# Mutating a minibinder against Rpo4

The starting design is a 64-residue helical minibinder modeled against RNA polymerase subunit Rpo4 from a Candidatus Bathyarchaeota archaeon. Its first helix lies along the target and supplies most contacts, with a few more from the second and third. All structures and outcomes here are computed, so every binding effect is a prediction.

Target sequence: MRKILKSEEVTLAHVKKVIEELLENSELDYMQQITLDYISKFVKIDFKSAEDLLNKLIKEFNLERHIAVQIVNILPKTIEELRTITQQSKKVKDDDLNKILQRILETIST

Starting design, the first lead: SEELNQRLRIAVVQLAKRMIILAKINIKNPKKLKKEKEKIIRDMGEIFVKLGGSEEEFLDELFS

Co-folded model of the target and the binder:
């Protein structure tokens, strides 16, 4: 059973997966169904790929978790997009941005 | 259930954060950007409240 987490600690793909698992033994009301359907439109990679990328971003580049989560949720395709997402990071190194983008593109390509 | 609502509320905040960042990336006109951010906050805040949260809680999570 997954513990309650603050929003900044989980990706959309992660939350979607948890909700889908709960549905195996529960029913959604109308508002919950609409919300899940809406959220699902923005989840672009599967849970496993999202978690793998999230872990790499944190462990390999020492990114704050909330920053890494937004990178996974957005999947930026350019350095400029990545700079916007990482703008408030206190830990990201500018020299690492190209490597980070490479990891993202590898995730999308598989 | 309240567990489902809580998890959906988390997703709504994450989606709102994503939408705001994408707006910043894609919208150059400051006036259009401000309007788009206000729309995102309003629309996603309404969903958050319908899922049993409060507007204050949504804003706290969104901007924390």
């Amino acid at each position: 059973m997954r513990k309650i987490l603050k929003s900044e600690e989980v990706t959309l793909a992660h939350v979607k997966k948890v909700i889908e698992e709960l549905l195996e033994n529960s029913e959604l009301d109308y508002m919950q169904q609409i919300t899940l359907d809406y959220i699902s439109k923005f989840v672009k990679i599967d849970f496993k790929s999202a978690e793998d990328l999230l872990n790499k971003l944190i462990k390999e580049f020492n990114l704050e978790r909330h920053i890494a989560v937004q990178i996974v949720n957005i999947l930026p395709k350019t350095i400029e997009e990545l700079r916007t997402i990482t703008q408030q990071s206190k830990k990201v190194k500018d020299d690492d941005l190209n490597k980070i983008l490479q990891r993202i593109l590898e995730t999308i390509s598989t | 259930s309240e567990e489902l609502n809580q998890r959906l509320r988390i997703a709504v905040v994450q989606l709102a954060k994503r939408m705001i960042i994408l707006a910043k990336i894609n919208i150059k006109n400051p006036k259009k950007l401000k309007k788009e951010k206000e729309k995102i906050i309003r629309d996603m805040g309404e969903i958050f409240v319908k899922l049993g949260g409060s507007e204050e809680e949504f804003l706290d999570e969104l901007f924390s």

## Round 1: L8S

Is predicted binding gained or reduced with L8S? Sharply reduced. On helix 1, L8 nestles among the target's I19, Q32, T35 and L36, whereas serine reaches only T35. A small polar side chain probably leaves this largely hydrophobic patch unfilled.

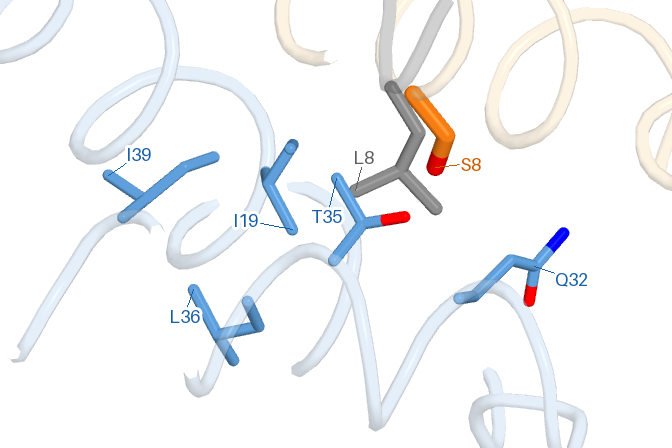
L8S near target I19, Q32, T35 and L36, with the old side chain gray, the new one orange and target residues blue. In every panel, a dashed line is a polar contact in that particular model; the text goes by what most predictions agree on, which may be fewer bonds.

## Round 2: R7I

Does R7I do anything to modeled binding? Not really, it's neutral. On helix 1, isoleucine meets the same target residues as arginine, V18 and I19, suggesting that the charge is dispensable. The starting design stays.

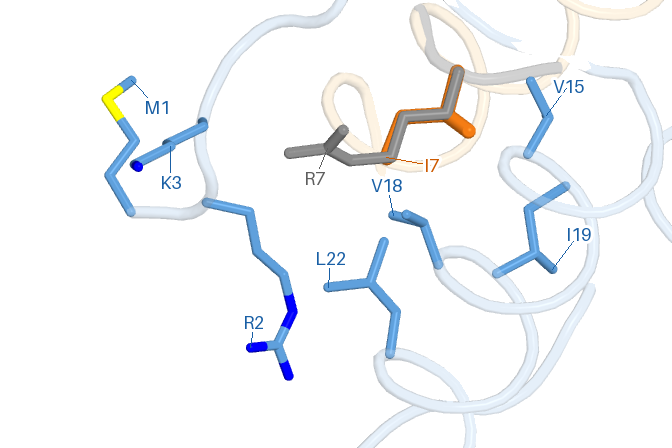
R7I beside target V18 and I19.

## Round 3: A11L

Is A11L a predicted improvement over the current lead? No, it's a big step backward. A11, on helix 1, touches target V15 and I39. Leucine adds L12 and I19, but the binder's L8 and L15 each lose a contact, hinting that the bulk displaces its neighbors.

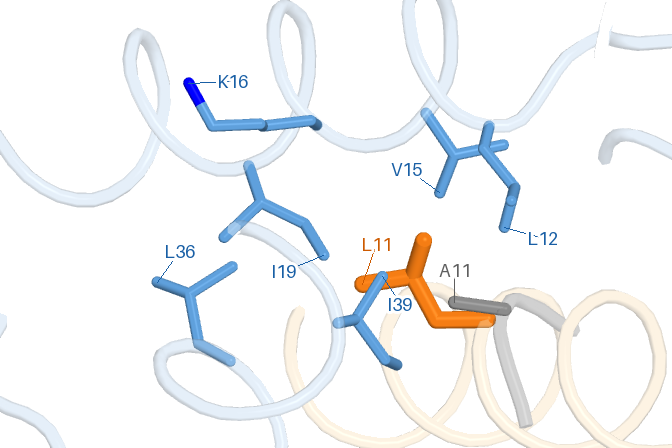
A11L among target L12, V15, I19 and I39.

## Round 4: K17F

How does K17F look for predicted binding? Poor; it deteriorates greatly. On helix 1, lysine only grazes target S7, E8 and Q70. Phenylalanine rests against Q70, but a hydrophobic ring may suit these polar surroundings badly.

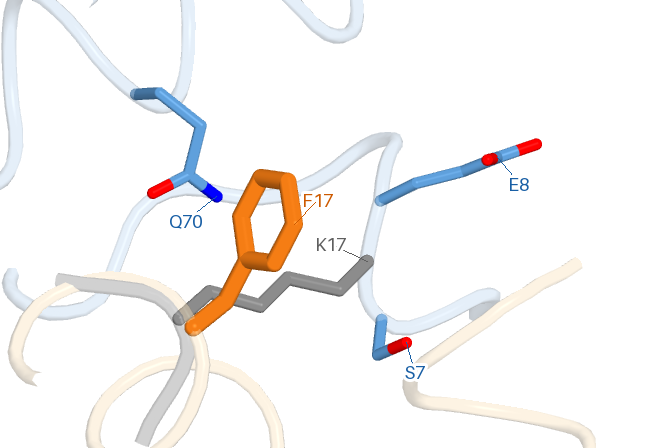
K17F near target S7, E8 and Q70.

## Round 5: R7V

Is modeled binding preserved in the R7V variant? Preserved and improved, so it becomes the current lead. Valine keeps target V18 and I19 and adds L5. Elsewhere, the binder's K17 gains a salt bridge to target E9, while three contacts with target S7 disappear. Since isoleucine was neutral, valine's compact size may matter more than hydrophobicity alone.

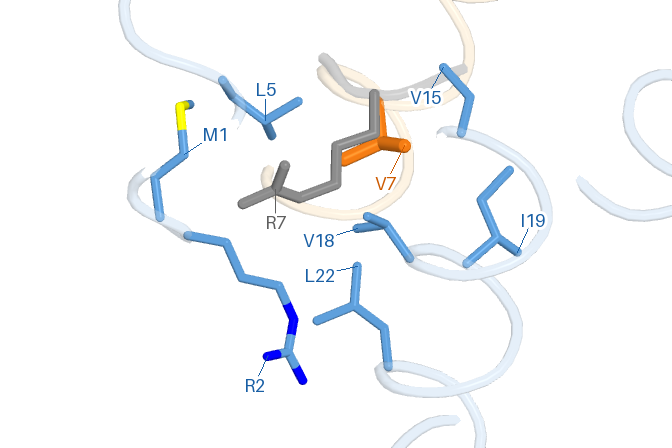
R7V beside target L5, V18 and I19.

## Round 6: I25L

Is binding expected to be gained or reduced with I25L? Greatly reduced. Both side chains touch target E81 and T84 from the far end of helix 1. Contacts shift elsewhere, but nothing local explains so large a drop.

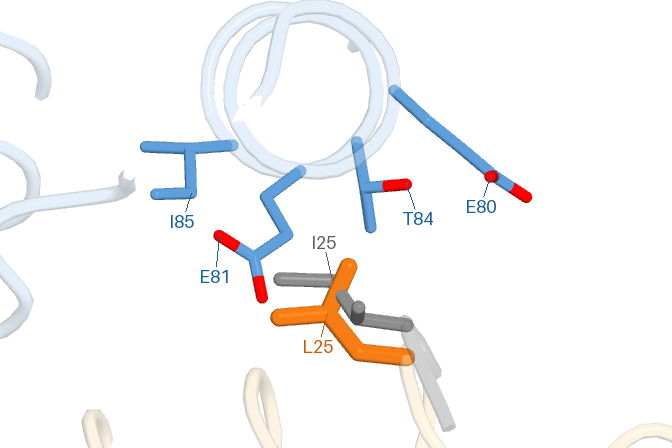
I25L beside target E81 and T84.

## Round 7: K50R

Does K50R do anything to predicted binding? Not really, and K50 stays. Both long, positive side chains lean on target M31 from helix 2, so they appear interchangeable.

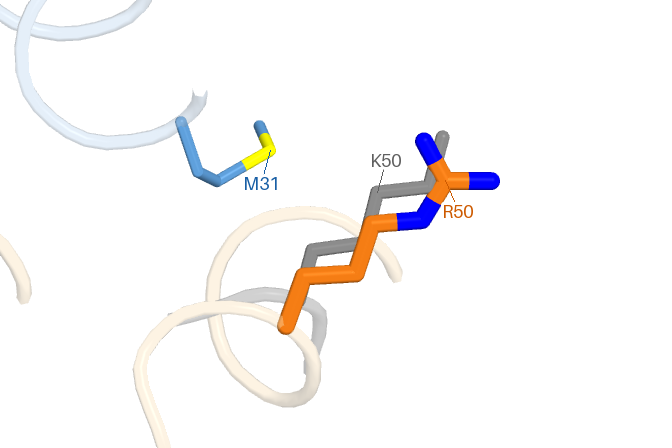
K50R beside target M31.

## Round 8: A11W

Is A11W an improvement over the current lead in the model? No, it's a major step backward. Tryptophan extends beyond target V15 and I39 to L12, K16, I19 and V43. However, the binder's Q14 loses its hydrogen bond to target Q70, and its L8 and L15 again lose contacts. As with leucine, crowding is the likely cause.

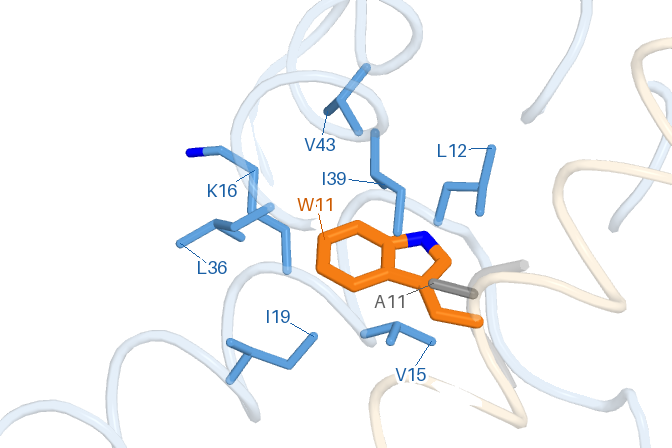
A11W among target L12, V15, K16, I19, I39 and V43.

## Round 9: R18Y

How does R18Y look for computed binding? Poor; it deteriorates. On helix 1, R18 lies against target F42 and N73 and hydrogen-bonds to the N73 backbone. Tyrosine keeps both contacts and adds I74, but forms no hydrogen bond, which may be the cost.

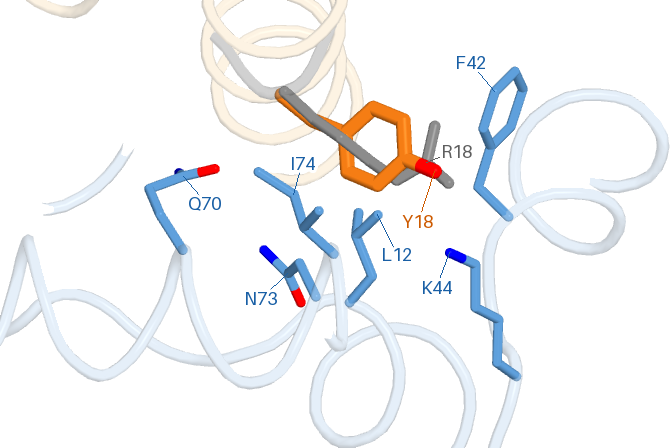
R18Y near target F42, N73 and I74.

## Round 10: K17E

Is predicted binding preserved in the K17E variant? No, it's reduced. The salt bridge to target E9 goes, and glutamate merely brushes target S7. A negative charge is plausibly repelled by this acidic loop.

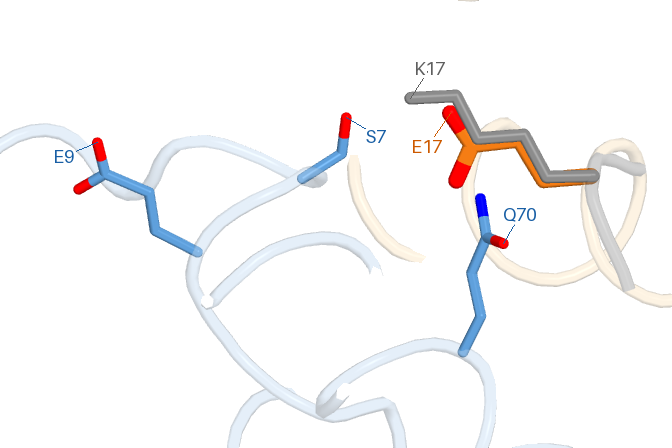
K17E near target S7 and E9.

## Round 11: M19V

Is modeled binding gained or reduced with M19V? Strongly reduced. The binder's M19 only skims target Y38, and valine has no stable contact, which hardly explains the drop. Valine is shorter and less helix-friendly, so it may unsettle helix 1; the binder's L8 and A11 do each lose a contact.

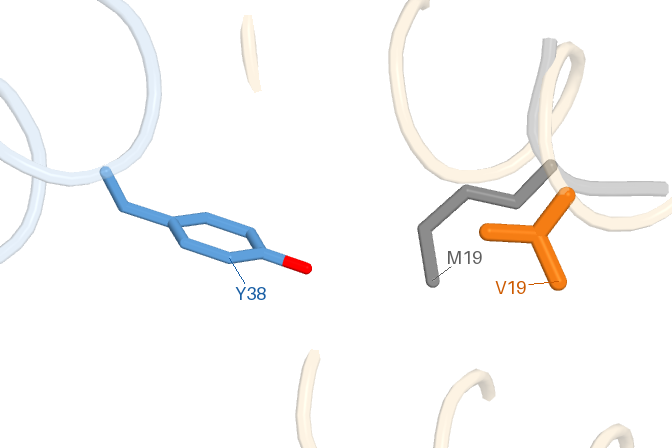
M19V near target Y38.

## Round 12: E61K

Does E61K do anything to predicted binding? Yes, it strengthens it, and R7V/E61K becomes the current lead. On helix 3, glutamate has no lasting target contact, whereas lysine forms a salt bridge with target E8. The binder's I10 and Q14 also engage E8. Complementary charge probably helps hold this loop.

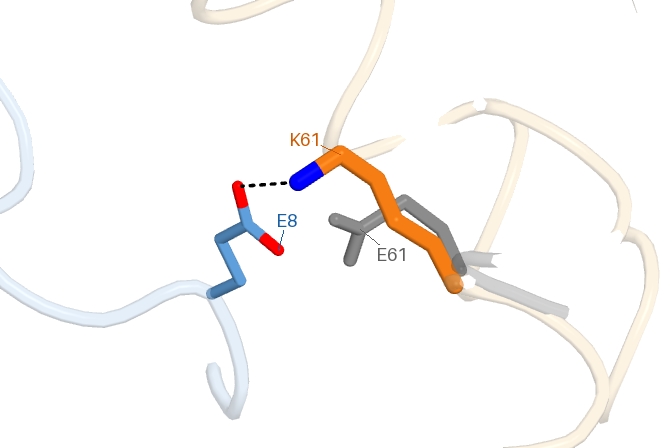
E61K beside target E8.

## Round 13: R18S

Is R18S a computed improvement over the current lead? No, it's on par, and R18 stays. Serine keeps target F42 and I74 and trades the hydrogen bond to N73 for an additional one to Q70. The binder's L22 also gains contacts with F42 and I74. Unlike tyrosine, serine still hydrogen-bonds here, which may explain the tolerance.

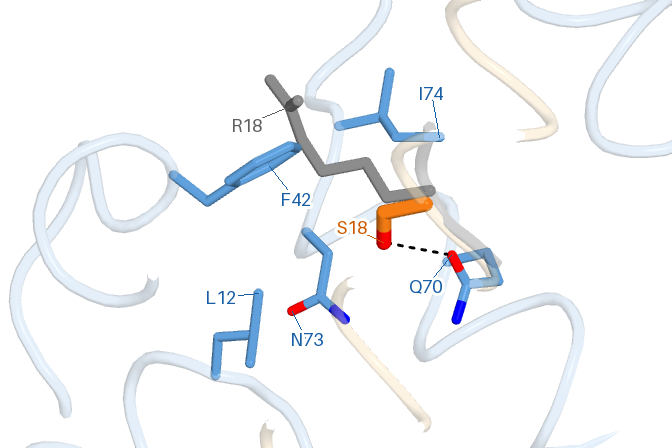
R18S near target F42, Q70, N73 and I74.

## Round 14: A11G

How does A11G look for modeled binding? Promising: it improves, making R7V/A11G/E61K the current lead. Alanine's contacts with target V15 and I39 dwindle to a light touch, while the binder's E3 regains target L22 and its L51 reaches target Q32. Glycine usually destabilizes helices, but here it may let helix 1 sit closer, consistent with the penalties for leucine and tryptophan.

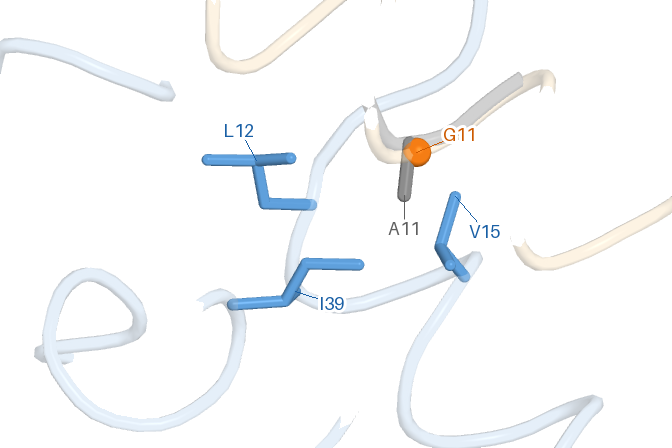
A11G near target L12, V15 and I39.

## Round 15: E3K

Is predicted binding preserved in the E3K variant? Yes, essentially preserved, and E3 stays. At the start of helix 1, lysine exchanges contact with target L22 for I4. Neither side chain forms a salt bridge, so charge seems unimportant here.

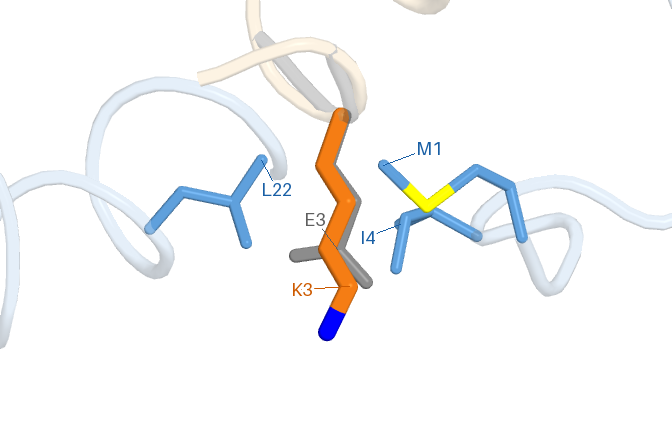
E3K near target I4 and L22.

## Round 16: E3Q

Is computed binding gained or reduced with E3Q? Neither; it's about unchanged, and the current lead stands. Glutamine leaves target L22 for M1 and I4, again suggesting a permissive position.

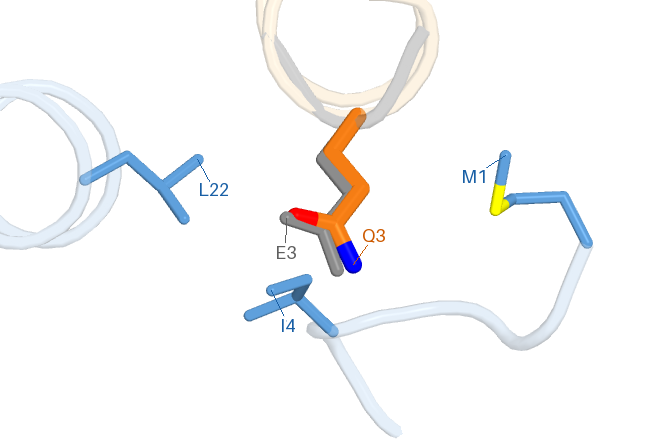
E3Q near target M1, I4 and L22.

## Round 17: V12I

Does V12I do anything to modeled binding? Not really, so V12 stays. On helix 1, valine sits at the fringe of target T35 and I39. Isoleucine contacts T35 more firmly, but the binder's L51 loses target Q32, perhaps offsetting any gain.

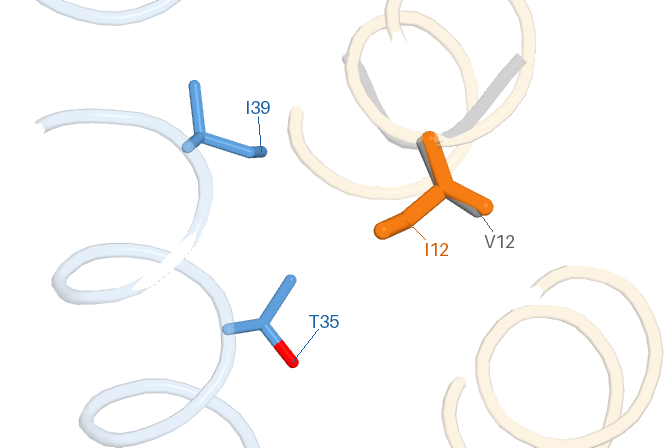
V12I near target T35 and I39.

## Round 18: K17T

Is K17T a predicted improvement over the current lead? No, it's on par, and K17 stays. Threonine gives up the salt bridge to target E9 and settles against target Q70. That bridge therefore seems optional, and the penalties for phenylalanine and glutamate more likely reflect ring bulk and negative charge.

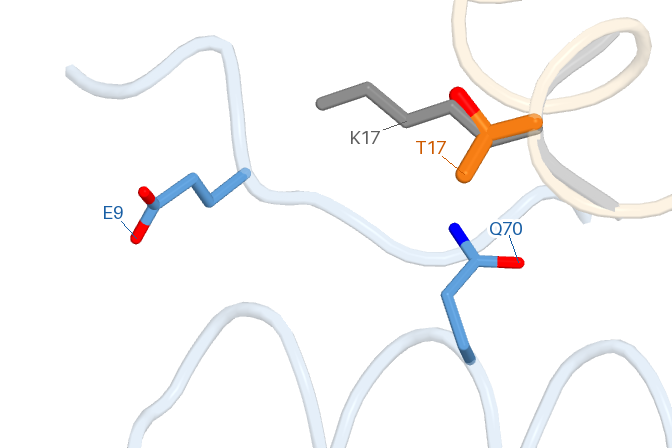
K17T near target E9 and Q70.

## What this target wants

The best design overall is R7V/A11G/E61K, predicted to bind far better than the start, with a confidently modeled interface.

Final design: SEELNQVLRIGVVQLAKRMIILAKINIKNPKKLKKEKEKIIRDMGEIFVKLGGSEEEFLDKLFS

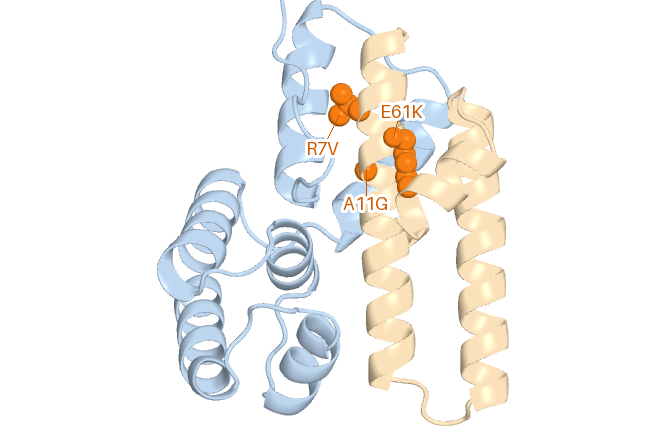
The final complex, with the target pale blue, the binder pale orange and the mutated positions as orange spheres.

The predictions favor a first helix that fits closely against the target's hydrophobic surface. The binder's L4, V7, L8 and L15 cover a stretch including target V15, I19, L36 and I39, while its I21 and I25 reach toward target I74 and T84. Position 7 does best with compact valine, position 8 with leucine over serine, and position 11 with glycine. On helix 2, M44, I47, K50 and L51 add contacts around target M31 to Y38.

Around this core, the models favor polar partners: lysine at binder position 61 for target E8, lysine or threonine at 17, and hydrogen-bonding arginine or serine at 18. The binder's N5 and Q14 also form hydrogen bonds, though neither is mutated. Positions 3, 12 and 50 tolerate the substitutions tried.

The predictions argue against bulk at binder position 11, aromatic rings at 17 or 18, and negative charge facing the target's E8–E9 loop. They also favor keeping the binder's M19 and I25, where even modest hydrophobic swaps carry large predicted costs.